The starting design is a 94-residue helical minibinder that lays its second and third helices against a mostly helical face of its target, a YciI family protein from Mucilaginibacter.

Target sequence: MQYIVTGYDFTDEGAVQRRLNVRPHHLDFARATKAAGNLISAAAILNEEGNAVGSVMFLQFETEEELNAWKSAEPYVTQGVWETVDVKPARVADL

Starting design: MSEELKEILDLVLEIIEAMLEKVKNSPIESPIKTLLINFLELIQEFIKEKKNNPDEDSDEEEIKTTLKFYLKFIFAIFKMFMKELEEEEEEEEQ

A model of the two together, with the target as the first chain:
Amino acid sequence: MQYIVTGYDFTDEGAVQRRLNVRPHHLDFARATKAAGNLISAAAILNEEGNAVGSVMFLQFETEEELNAWKSAEPYVTQGVWETVDVKPARVADL
Amino acid sequence: MSEELKEILDLVLEIIEAMLEKVKNSPIESPIKTLLINFLELIQEFIKEKKNNPDEDSDEEEIKTTLKFYLKFIFAIFKMFMKELEEEEEEEEQ
Repeated sequence: MQYIVTGYDFTDEGAVQRRLNVRPHHLDFARATKAAGNLISAAAILNEEGNAVGSVMFLQFETEEELNAWKSAEPYVTQGVWETVDVKPARVADL
Repeated sequence: MSEELKEILDLVLEIIEAMLEKVKNSPIESPIKTLLINFLELIQEFIKEKKNNPDEDSDEEEIKTTLKFYLKFIFAIFKMFMKELEEEEEEEEQ
């Protein structure tokens, strides 16, 4: 099953720096997610000034339970970068 | 928590701790090594939390599913690390 996972950053004064501090761990985790076959694509969501304010990830798992396990380990979740996480089932185009 | 699950958690924890010791003692310093250590520690904390909170109302199937996924995921990271070790050894021999 494929999913669109959208993380929306916190908006407190420390949120931007927290994302920057955690980003190396997030990228390493994304690289592992790709190596495990679960990552299709990912992008930062930018505001009008070009600053990251969220993330979108196209993922695939055998079950939603596996997605939930993955999400529980995601550094942007565990270290408080994403305030909310939206999960939608998806069919990613085969291009 | 069932006695079977407790035994599985104990065995996996022992394996994770042995892997942590071996990986930390590797002479390689790399982002892949750091990722492997961080994820092994995540699994270690997951197991310890479940053992310290053995409420029989907990979702044993959720615990098993999470652990199974984490073990598959760590295996992918471990393969990345082993490829890095092999490449480093080949470069040193030349």

Helix 3 supplies most of the interface. Its F69 lies against target F61, E66, A69 and W70, its F73 covers the neighboring patch around target F29, and its K72 forms a salt bridge with target E66. From helix 2, L35, F39 and L42 add nonpolar contacts.

All structures and effects here come from comparing computed models of the complex, and none has been measured. Each trial alters the binder and is judged against the template, meaning the best design so far.

Trial 1 makes the substitution F39->W in helix 2, where the phenylalanine rests on target F29. The predicted effect is negative, and the variant cannot be placed on the target with confidence. The larger indole ring may need more room than this site offers.

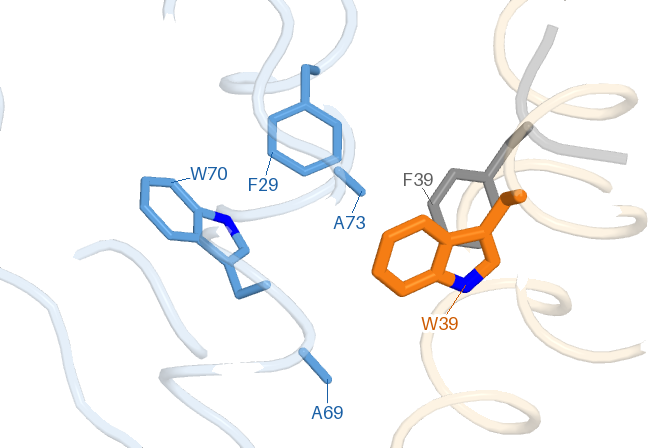
F39->W beside target F29, A69, W70 and A73, with the old side chain in gray, the new one in orange and target residues in blue. These views use one predicted model apiece and draw its polar contacts as dashes; only those that persist from model to model count as bonds in the text.

Trial 2 introduces I77->L in helix 3, at a residue touching target A32. The variant comes out behind in the prediction and has no reliable bound arrangement. Leucine matches isoleucine in size but branches farther from the backbone, so shape probably matters in this setting.

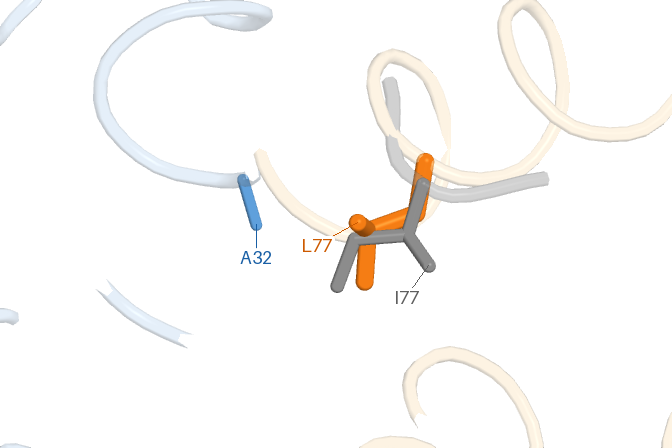
I77->L next to target A32.

In trial 3, F73->S replaces the ring that spans target F29, A32, T33, A36 and W70. This is predicted to be severely damaging, and no convincing complex emerges. A small polar serine presumably leaves the largely nonpolar patch unfilled.

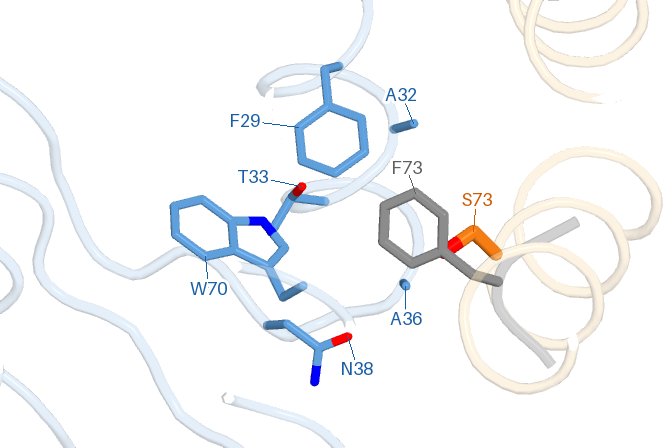
F73->S among target F29, A32, T33, A36, N38 and W70.

Trial 4 tests Y70->F in helix 3. The tyrosine leans on target A69 and hydrogen-bonds to its backbone. The substitution is predicted to be tolerated, with no gain, so the template stands. Phenylalanine keeps the packing without the hydrogen bond, which suggests that the hydroxyl adds little.

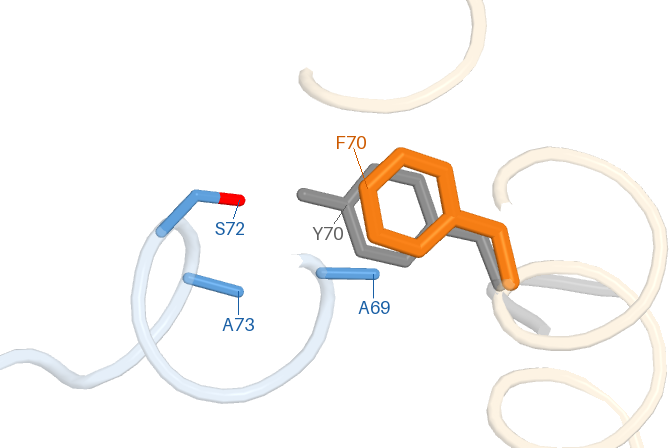
Y70->F near target A69, S72 and A73.

Trial 5 makes F73->I, again replacing the ring that reaches from target F29 to W70. The calculation strongly favors it, and the variant becomes the template.

The isoleucine itself packs only against target F29, while binder K72 loses its salt bridge and binder A76 leaves target A36. Helix 2, however, gains ground: P31 meets target P24, T34 meets target H25, and the backbone of I32 hydrogen-bonds to target D28. A more compact hydrophobic residue seems to let the binder settle differently, with benefits well away from the substitution.

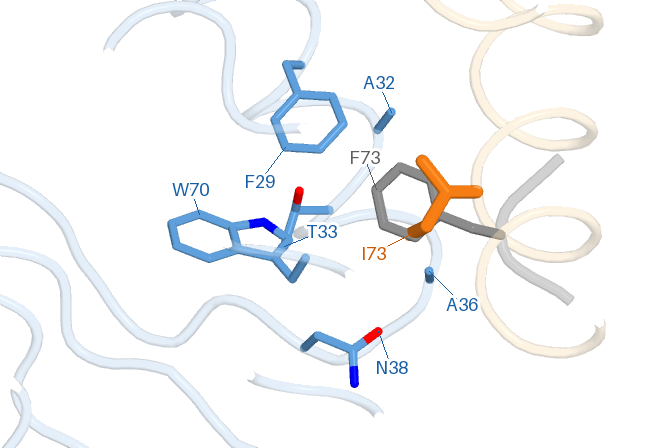
F73->I among target F29, A32, T33, A36, N38 and W70.

Trial 6 shortens the same side chain, now resting on target F29, with I73->V. The predicted effect is strongly negative, and the binder's placement becomes uncertain. Valine is just one carbon smaller, but it may fall short of the target ring. The position appears to suit a narrow range of sizes.

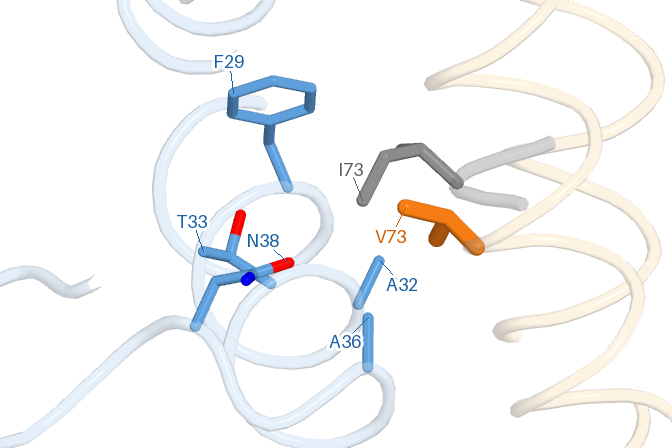
I73->V with target F29, A32, T33, A36 and N38.

In trial 7, T66->S alters a helix 3 threonine that lies against target A69. The variant is predicted to bind more weakly. Serine hydrogen-bonds to target E65, and binder E62 also gains contact with that glutamate, but the packing on target A69 disappears. A polar bond that competes with water may be poor compensation for the threonine's methyl group.

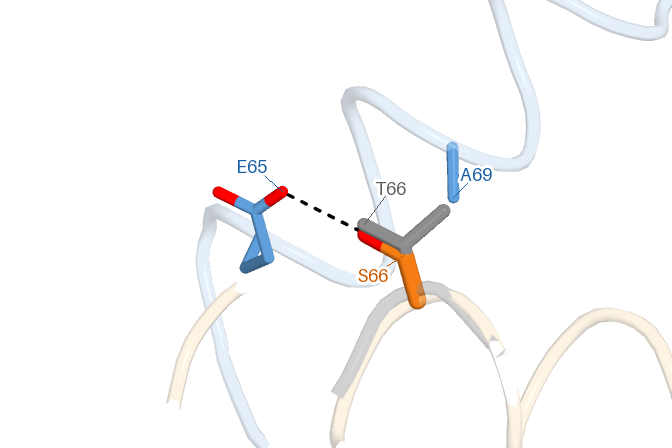
T66->S beside target E65 and A69.

Trial 8 applies E62->Q to a helix 3 residue that only grazes target E65. The prediction is essentially unchanged, and the template is retained. Glutamine makes fuller contact with that glutamate, but neither this nor the loss of a negative charge seems to count for much.

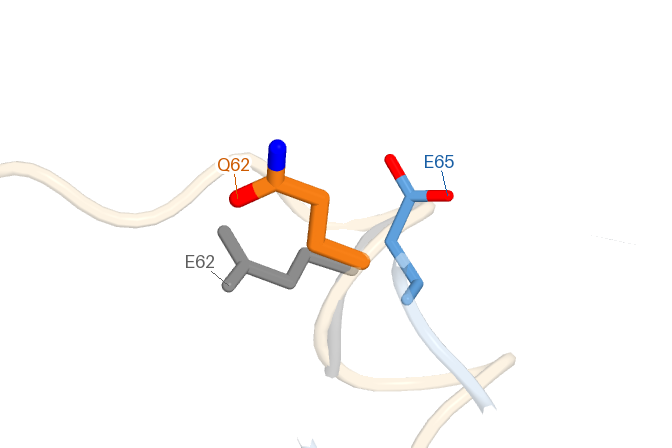
E62->Q opposite target E65.

Trial 9 makes F39->V, at a ring that in the current template touches target F29 and A73. The variant comes out ahead in the prediction and is carried forward, now with both V39 and I73.

Valine has no persistent contact with the target. Instead, binder I73 extends its packing to target A32 and T33, and binder E62 settles against target E65, while target A69 loses its contact with binder T66 and its hydrogen bond from binder Y70. Less bulk at position 39 plausibly lets I73 seat better, a reading that also fits the result with tryptophan.

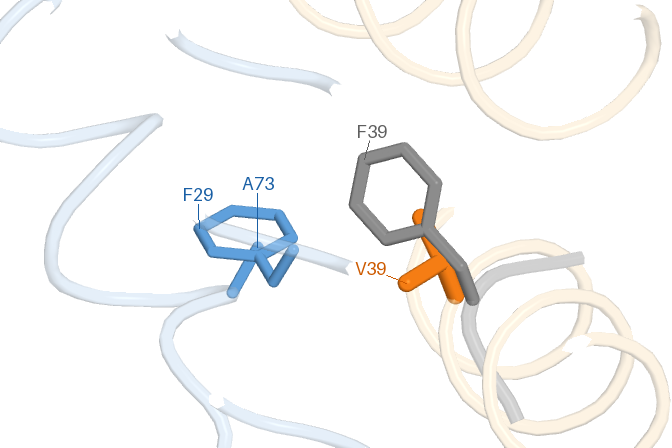
F39->V near target F29 and A73.

Trial 10 tests P31->Y in helix 2, where proline sits against target P24 and makes a backbone hydrogen bond to target H25. The predicted effect is neutral, so proline stays. Tyrosine preserves both interactions and adds packing on the histidine, an extra contact that brings no evident return.

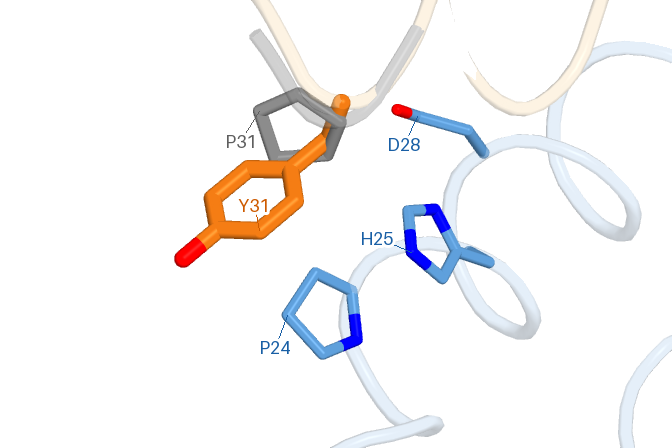
P31->Y with target P24, H25 and D28.

In trial 11, N38->V changes a helix 2 asparagine that merely brushes target Q79. The substitution is disfavored by the calculation. Valine finds no lasting partner on the target, and the contacts do not explain the decline.

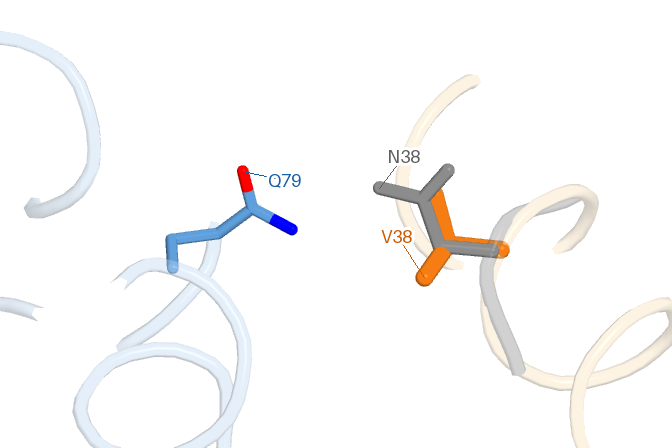
N38->V near target Q79.

Trial 12 combines L35->E and I77->E. The leucine lies on target D28 and F29, and the isoleucine on target F29. Together they come out far behind in the prediction.

Binder E35 touches target D28 and binder E77 touches target A32, but neither reaches the ring of target F29. The binder regains the Y70 hydrogen bond and the K72 salt bridge, yet loses the P31 hydrogen bond and some packing by F69 and I73. Charges in a nonpolar patch, close to an aspartate, are probably costly, although the blame cannot be divided between the substitutions.

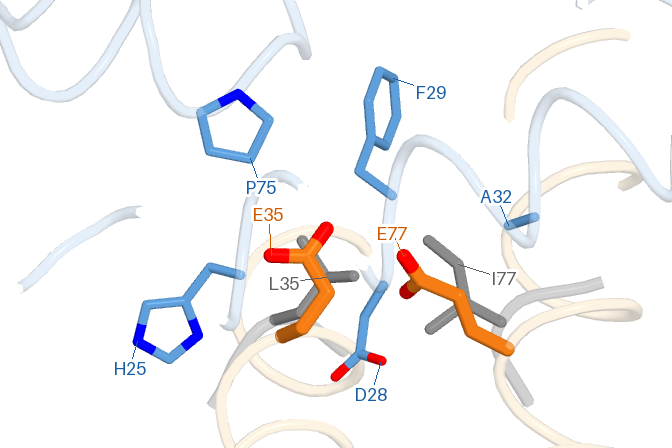
L35->E and I77->E with target H25, D28, F29, A32 and P75.

Trial 13 pairs F69->H with K72->R. The phenylalanine contacts target F61, E66, A69 and W70, while the lysine rests on target A36 and hydrogen-bonds to target N38. The pair is predicted to be highly damaging, and the model yields no trustworthy docking. A smaller, more polar ring at position 69 is a plausible cause, but the bulkier arginine could also contribute.

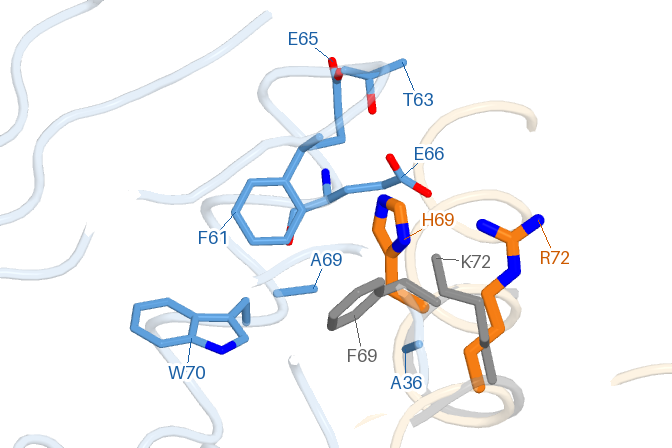
F69->H and K72->R, overlaid on the template's pose, with target A36, F61, T63, E65, E66, A69 and W70.

Trial 14 brings together L11->K and E62->K. The leucine, in helix 1, has no regular contact with the target, and the glutamate lies against the like-charged target E65. The variant is predicted to bind more tightly, and both lysines enter the template.

K11 stays out of the interface, and K62 packs against target E65. Binder T66 returns to target A69, and binder Y70 hydrogen-bonds to target S72. Turning repulsion into attraction is a reasonable explanation, and may achieve what the neutral glutamine did not on an earlier template. Neither lysine is tested alone, however, so the credit belongs to the pair.

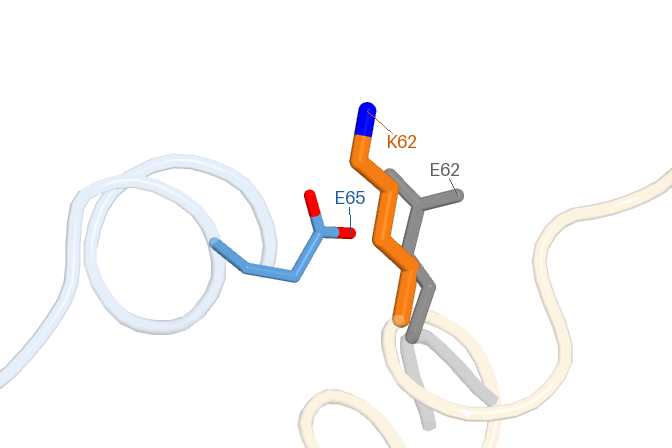
E62->K opposite target E65.

Trial 15 joins I32->L, at a helix 2 residue touching target D28, with I77->L, at one touching target F29. The variant draws level in the prediction and is not adopted. L32 keeps its partner, L77 shifts to target A32, and binder V39 reaches target F29. Binder Y70 and K72 each lose a hydrogen bond, and binder I73 leaves target A32. These changes may cancel out. Since I77->L alone is disfavored in the starting design, its effect seems to depend on the surrounding residues.

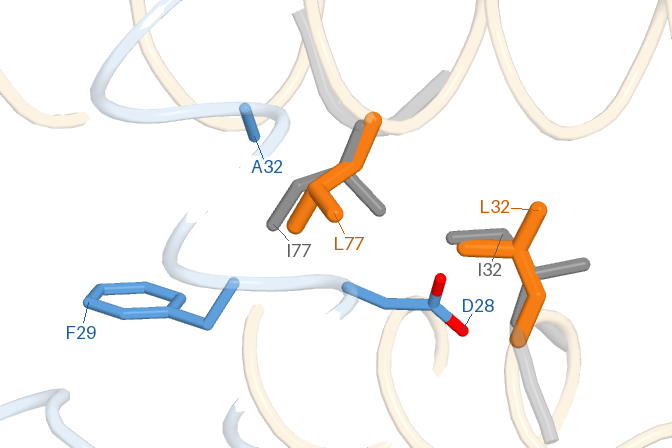
I32->L and I77->L with target D28, F29 and A32.

Trial 16 makes E45->K at a helix 2 position with no stable contact to the target. The calculation is indifferent, and the template is kept. The lysine finds no partner either, which probably explains why reversing this charge matters so little.

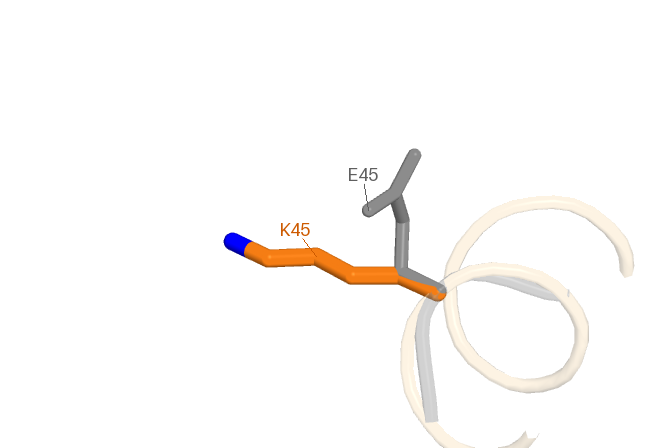
E45->K, with no target residue near enough to be drawn.

The best design overall is the template from trial 14. It carries L11->K, F39->V, E62->K and F73->I, has a confidently modelled interface, and comes out far ahead of the starting design in the prediction.

Final design: MSEELKEILDKVLEIIEAMLEKVKNSPIESPIKTLLINVLELIQEFIKEKKNNPDEDSDEEKIKTTLKFYLKIIFAIFKMFMKELEEEEEEEEQ

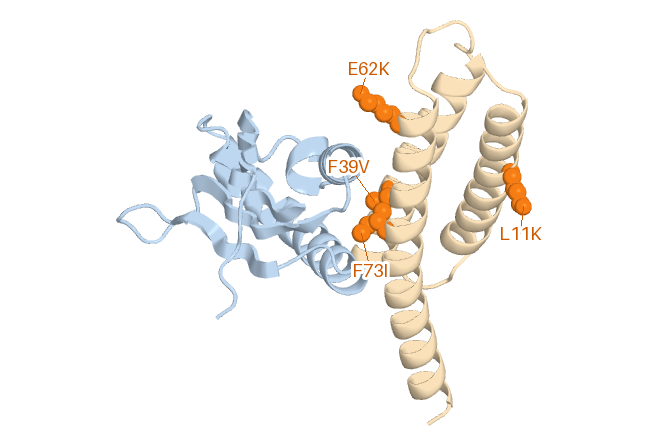
The final complex, with the target in pale blue, the binder in pale orange and the side chains that differ from the start as orange spheres.

For this target, the predictions favor a nonpolar center made of carefully sized side chains. Binder L35, I73 and I77 gather around target F29, while the aromatic binder F69 lies against target F61 and W70. Isoleucine is by far the best of the residues tried at position 73, and position 39 does better with a small valine than with an aromatic ring, even at the cost of direct contact.

Around that center, the models favor keeping binder P31, I32 and T34 against target P24, D28 and H25, along with threonine at position 66 and asparagine at 38. Either tyrosine or phenylalanine appears to serve at 70. Lysine at 62, facing target E65, is favored at least in company with lysine at 11, and binder K72 supplies hydrogen bonds to target A36 and N38. The predictions argue against extra bulk at 39, serine or valine at 73, glutamates together at 35 and 77, and histidine at 69 combined with arginine at 72.